# A nanobody against a Bacteroidota dehydratase

A phenylalanine in one of the target's loops lies against several nanobody side chains at once, near a helix bearing a glutamate and a largely hydrophobic pocket. The target is 3-hydroxyacyl-ACP dehydratase from Bacteroidota, possibly a single domain of it. All structures and outcomes here are computed, not measured.

Target sequence: MTDILPLIPQRAPFVMADTLVSAGDAGATTRFEVRAENMFVVNNRLTEPALIENIAQTAAARMGYLCRQRNEEVPVGFIGAVQSLEIFKLPATGDLLTTTIVIKNQVFDITVIAGKITVNGEDIAQCEMKIFIQSAKQ

Starting nanobody: QVKLEESGGGLVQAGGSLRLSCAASGSISSIFRIGWFRQAPGKEREFVADINPGDGSTYYADSVKGRFTIYRDNYKNTVYLQMNSLKPEDTAVYYCNAFILGAWPQYWGQGTQVTVSS

Predicted structure:
């Protein structure tokens, strides 16, 4: 398990992932504890923007990890679209999120991922994301 | 891409007030939160306050609650930080920051110096 901070550019209070559990060309998994002081916690529940960000930061951490292993420059990425978003429940403070992304397709500068968040095996949220990834040089 | 331009820094006596401004341009409709971090010499950059330009909700670091107020002017695409009851510990370079959901890069202004003399 690897600390997320060296792998992503976000810093407190915008960090929505704690550790990278695994990463490869097919996907990645992270863990994240919902802390009461998190800026996206409302009424002891982590709200939708943080769930989207948790999936996106898992994708960013995967890229950061792979680029570091390969001595490659980390490209610039951002969400172009979020599709098929389903939120089954908002996680509570104290919950430990397990988030898995799977790379579905890569065409030109677009990567499509499927992301899923669980707590103790129970489904929390899922979606597809289209991520625009640009080479660092333009 | 988002560009951020700060202004309003300066020298002020302890107990005094300053107002910082951050004008945003470019892809501003993508901004989910916009606000301020600060960095004193030899210390890490720390969060101060931000605001959601869509719904106006605000969030403050504990060290500034009750003394600082963040607010927006959506006509000017500008966010203001009203800093009251300033202390020498508030001395820092203040950086505007824009947070966009899902964006890997962070967007920062150039910084504006605030110096609070005793």

Numbering is sequential along each chain, not by an antibody scheme. At the start, the binder's CDR3 loop places Trp104 in the pocket, against target Ala59, Ala60, Met63, Gly77 and Ile133. Framework Phe37 and Phe47 rest on target Phe14 and Pro13, respectively. Each variant is made from, and compared with, the best design so far.

## CDR3 and CDR2 around the target's Glu53 and Met39

Problem: What happens when D50G in CDR2 is combined with F99L and L101F in CDR3?

Solution: Predicted affinity is much lower. Previously, binder Asp50 grazes target Phe14 and Met39, Phe99 lies against target Phe14 and Glu53, and Leu101 meets target Pro49. The variant has no reliable modelled placement, and no single replacement can be blamed.

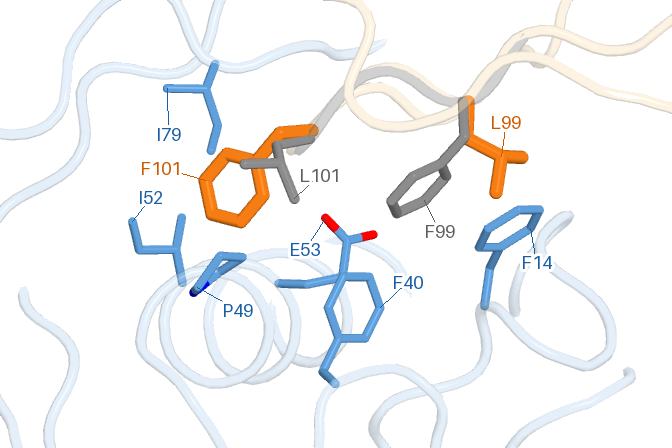
F99L and L101F, overlaid on the earlier design's pose near target Phe14, Pro49 and Glu53, with old side chains gray, new ones orange and target residues blue. Dashes in these pictures mark polar contacts in a single prediction; a bond that most other predictions lack is treated as absent in the text.

Problem: How does G102S in CDR3 fare?

Solution: It brings a large predicted loss. The backbone of binder Gly102 hydrogen-bonds to target Glu53, but with serine the complex cannot be modelled confidently. The loop may need glycine's freedom to bend here.

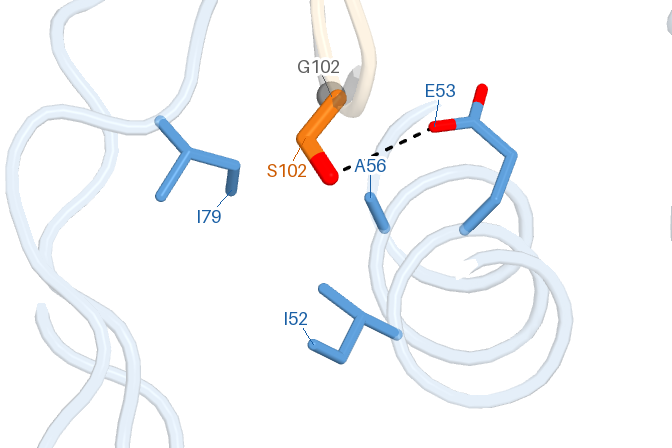
G102S beside target Ile52, Glu53, Ala56 and Ile79.

Problem: What does Y59F do in CDR2?

Solution: Predicted affinity is about the same. Removing the hydroxyl ends a hydrogen bond to the backbone of target Glu37, while the ring stays against target Met39. That bond apparently adds little.

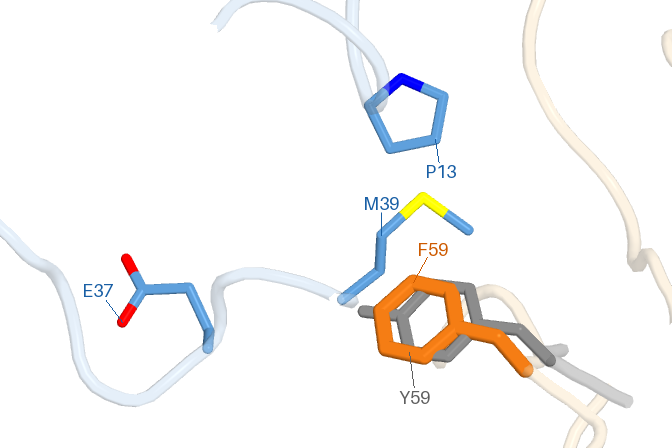
Y59F with target Pro13, Glu37 and Met39.

## The binder's loops over the target's Phe14 and Phe40

Problem: What comes of F32Y in CDR1, D50T in CDR2 and Q106M in CDR3 together?

Solution: The variant is a much better predicted binder, and all three replacements carry forward. Binder Tyr32 keeps the contact with target Phe40 but loses Pro49. Thr50 settles against target Phe14, which aspartate only grazed. Met106 retains target Gln10 and trades Pro9 for Phe14, and the binder's Trp104 gains a hydrogen bond from its backbone to Gln10. Less polar surroundings plausibly suit the Phe14 ring, though the credit cannot be divided.

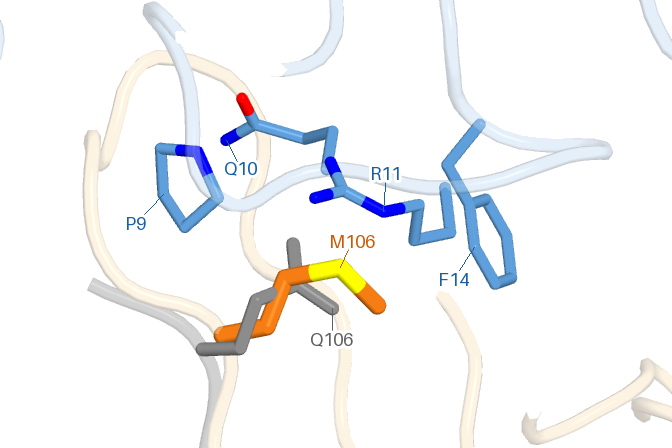
Q106M among target Pro9, Gln10, Arg11 and Phe14.

Problem: What is the effect of F99K in CDR3?

Solution: Predicted affinity hardly moves. Lysine gives up target Phe14, touches Gln10 and forms a salt bridge with Glu53. Binder Leu101 also reaches target Ile52, and Trp104 hydrogen-bonds to the backbone of target Ala56. These additions may offset the lost aromatic packing. Phenylalanine stays.

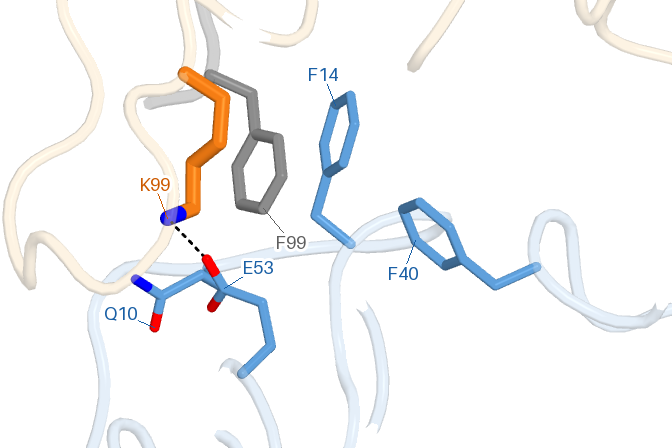
F99K with target Gln10, Phe14, Phe40 and Glu53.

Problem: How does Y32V in CDR1 compare?

Solution: Predicted affinity is lower. Valine still touches target Phe40, as tyrosine does, and binder Phe99 now touches it too. The contacts alone do not explain the drop, but a small branched side chain probably covers Phe40 less well than a ring.

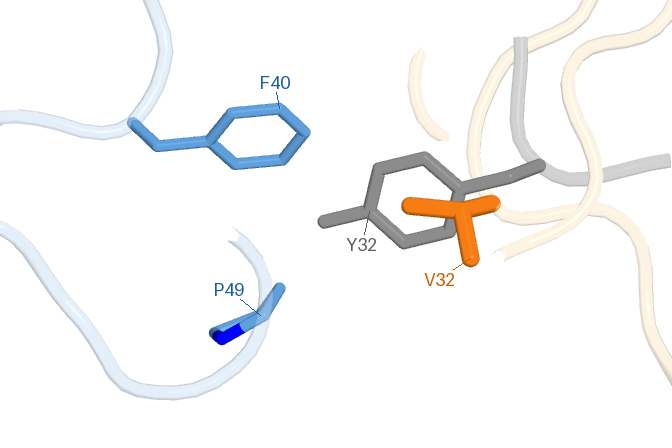
Y32V next to target Phe40 and Pro49.

Problem: What follows from Y32L and R33K in CDR1, with L101T in CDR3?

Solution: This is a far poorer predicted binder, with no dependable modelled arrangement. The original residues meet target Phe40 (Tyr32), Phe14 and Met39 (Arg33), and Pro49 (Leu101). Reducing their cover of this hydrophobic surface may be costly, but their separate effects are unknown.

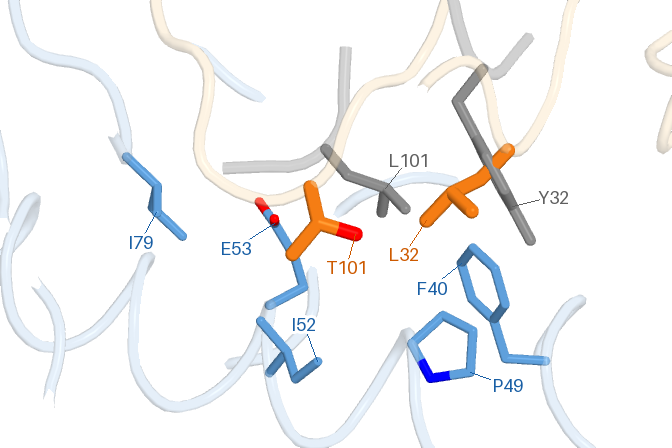
L101T and Y32L near target Phe40, Pro49 and Ile52.

Problem: What about Y32M in CDR1, with F99H and Y107L in CDR3?

Solution: The predicted loss is large, and the variant's position on the target is uncertain. It alters the binder rings that meet target Phe40 (Tyr32) and target Phe14 and Glu53 (Phe99), along with Tyr107, which has no lasting target contact. Any of the three could contribute.

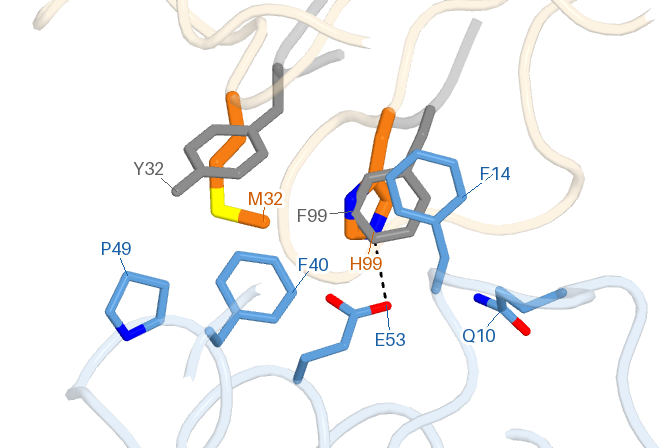
F99H and Y32M near target Phe14, Phe40 and Glu53.

## CDR3 along the helices and the pocket

Problem: What does Y107R do in CDR3?

Solution: It makes a poorer predicted binder. Neither side chain touches the target consistently, yet binder Trp104 loses its backbone hydrogen bond to target Gln10 and its contact with Met63, while gaining Pro9. Tyr107 may therefore help shape the loop that positions the tryptophan.

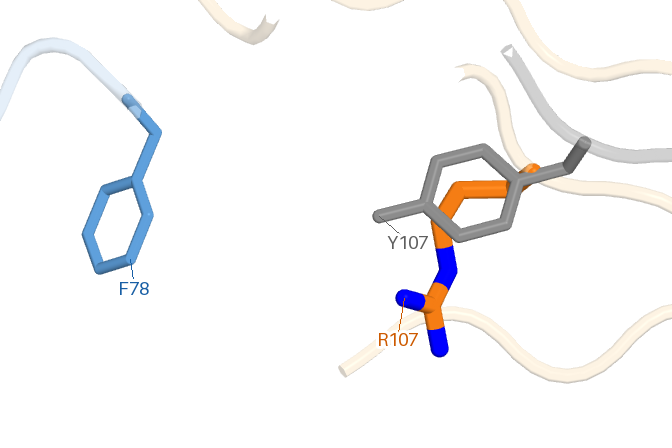
Y107R with target Phe78.

Problem: How does L101M in CDR3 fare?

Solution: Predicted affinity is essentially unchanged. Methionine keeps leucine's contact with target Pro49 and adds Glu53. Either hydrophobic chain seems adequate against this helix, and leucine is retained.

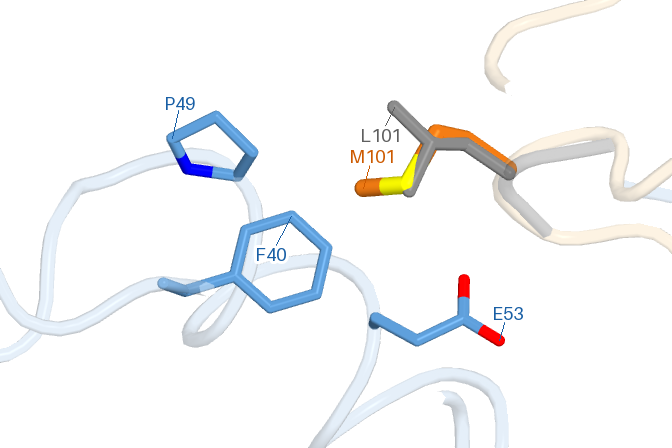
L101M beside target Phe40, Pro49 and Glu53.

Problem: What happens with G102K in CDR3?

Solution: The result is a predicted loss. Lysine preserves the backbone hydrogen bond to target Glu53, lies against Ile52 and Ile79, and adds a hydrogen bond between its backbone and that of Ile79. As with serine, giving up glycine may strain the loop, although the contacts do not show why lysine costs less.

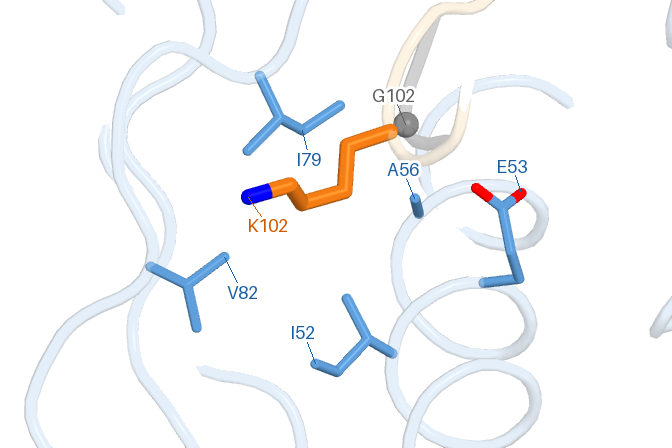
G102K among target Ile52, Glu53, Ala56 and Ile79.

Problem: What do F99Y, W104F and M106H do together in CDR3?

Solution: Predicted affinity falls sharply, and no trustworthy complex emerges. Beforehand, binder Trp104 fills the pocket, now including target Val76, and its backbone bonds to target Gln10 and Gly77. Phe99 and Met106 both touch target Phe14. A smaller ring could underfill the pocket, but the more polar side chains near Phe14 could also be responsible.

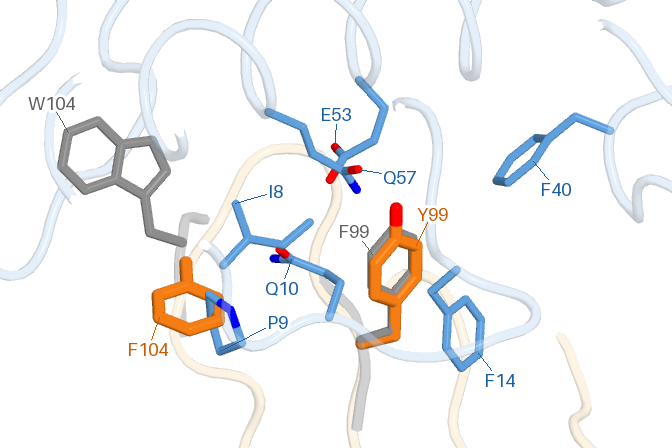
W104F and F99Y, overlaid on the earlier design's pose near target Pro9, Gln10, Phe14 and Glu53.

## CDR2 and CDR1 beside the target's Met39

Problem: How does Y59R in CDR2 compare?

Solution: There is no clear predicted gain or loss. Arginine, like tyrosine, touches target Met39 and hydrogen-bonds to the backbone of Glu37. It drops the Pro13 contact that tyrosine makes in this design, and binder Leu101 leaves target Pro49. All three side chains tried here reach Met39, which may be enough. Tyrosine stays.

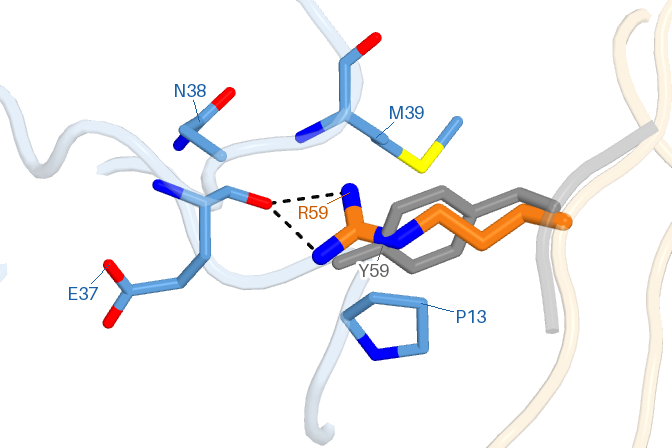
Y59R with target Pro13, Glu37, Asn38 and Met39.

Problem: What is the effect of R33Y in CDR1?

Solution: Predicted affinity is higher, and the replacement is kept. Tyrosine holds on to arginine's contacts with target Phe14 and Met39 and adds Phe40. An uncharged aromatic ring probably matches this hydrophobic cluster better than a charged chain.

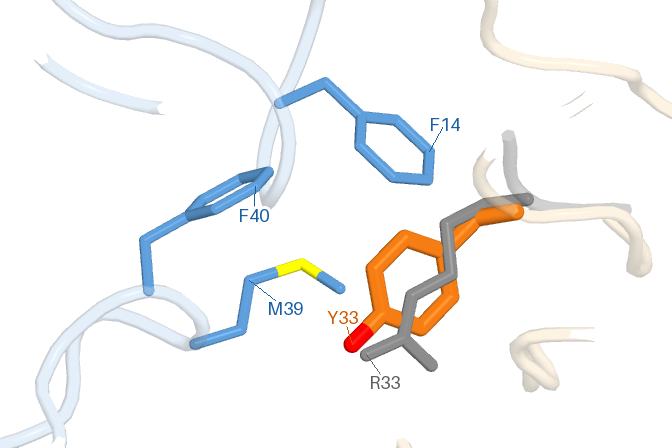
R33Y against target Phe14, Met39 and Phe40.

## CDR3 at the target's strand and helix

Problem: What does A103D do in CDR3?

Solution: It gives a predicted gain and joins the best design so far. Aspartate keeps alanine's backbone hydrogen bond to target Gln10, lies against Phe78 and hydrogen-bonds to the backbone of Ile79. Binder Gly102 loses a backbone bond that it makes to Ile79 in the preceding design, while Leu101, Trp104 and Pro105 gain target Ile52, Val76 and Phe78, respectively. The carboxylate likely accepts a bond from the strand's backbone NH and helps seat the loop.

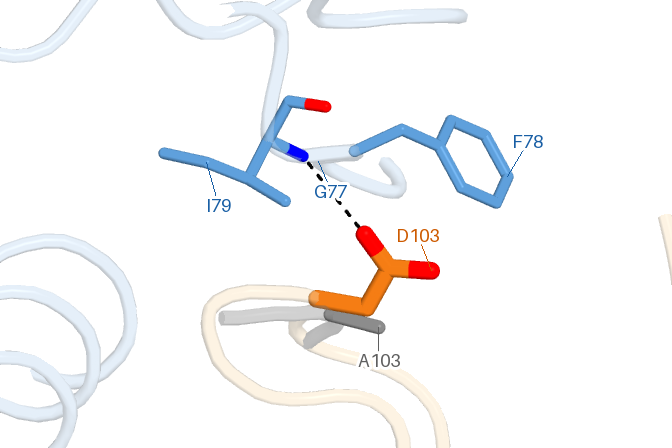
A103D alongside target Gly77, Phe78 and Ile79.

Problem: How does F99H in CDR3 fare on its own?

Solution: Predicted affinity is lower. Histidine still meets target Phe14 and turns the Glu53 contact into a hydrogen bond. Binder Leu101 gains target Glu53, and Trp104 bonds to the backbone of target Ala56. The smaller, polar ring may pack less well than phenylalanine without the compensation of lysine's salt bridge.

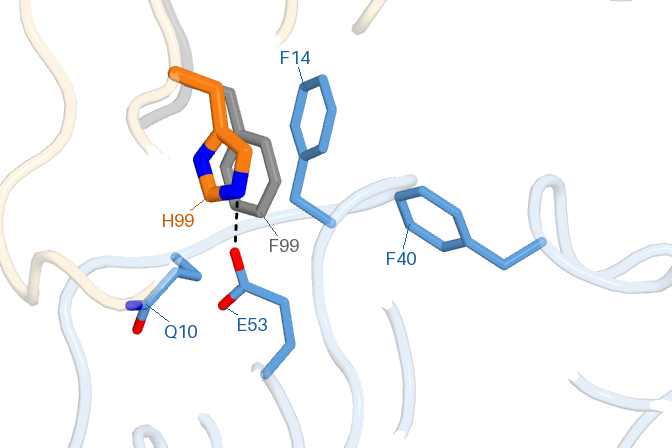
F99H with target Gln10, Phe14, Phe40 and Glu53.

## What the target asks of a binder

The best design overall carries F32Y, R33Y, D50T, A103D and Q106M. Its predicted affinity is much higher than that of the starting nanobody, and its interface is modelled with confidence.

Final nanobody: QVKLEESGGGLVQAGGSLRLSCAASGSISSIYYIGWFRQAPGKEREFVATINPGDGSTYYADSVKGRFTIYRDNYKNTVYLQMNSLKPEDTAVYYCNAFILGDWPMYWGQGTQVTVSS

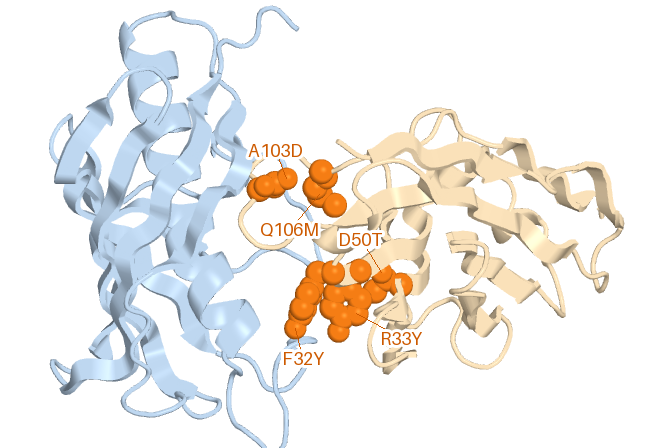
The whole final complex, with the target pale blue, the binder pale orange and side chains that differ from the start as orange spheres.

The predictions favor aromatic cover for target Phe14, Met39 and Phe40, supplied by binder Tyr32, Tyr33 and Phe99. Thr50 and Met106 also meet Phe14, though they are tested only as part of a group. In CDR3, the favored arrangement has glycine at 102, aspartate at 103 bonding to the target's strand, and tryptophan at 104 in the pocket. That tryptophan is never replaced alone, so its importance is inferred from its contacts.

Binder position 59 tolerates tyrosine, phenylalanine or arginine, position 101 takes leucine or methionine, and lysine can stand in at 99. The predictions argue against serine or lysine at 102, valine at 32, histidine at 99 and arginine at 107, even where the replacement adds contacts or makes no steady contact with the target.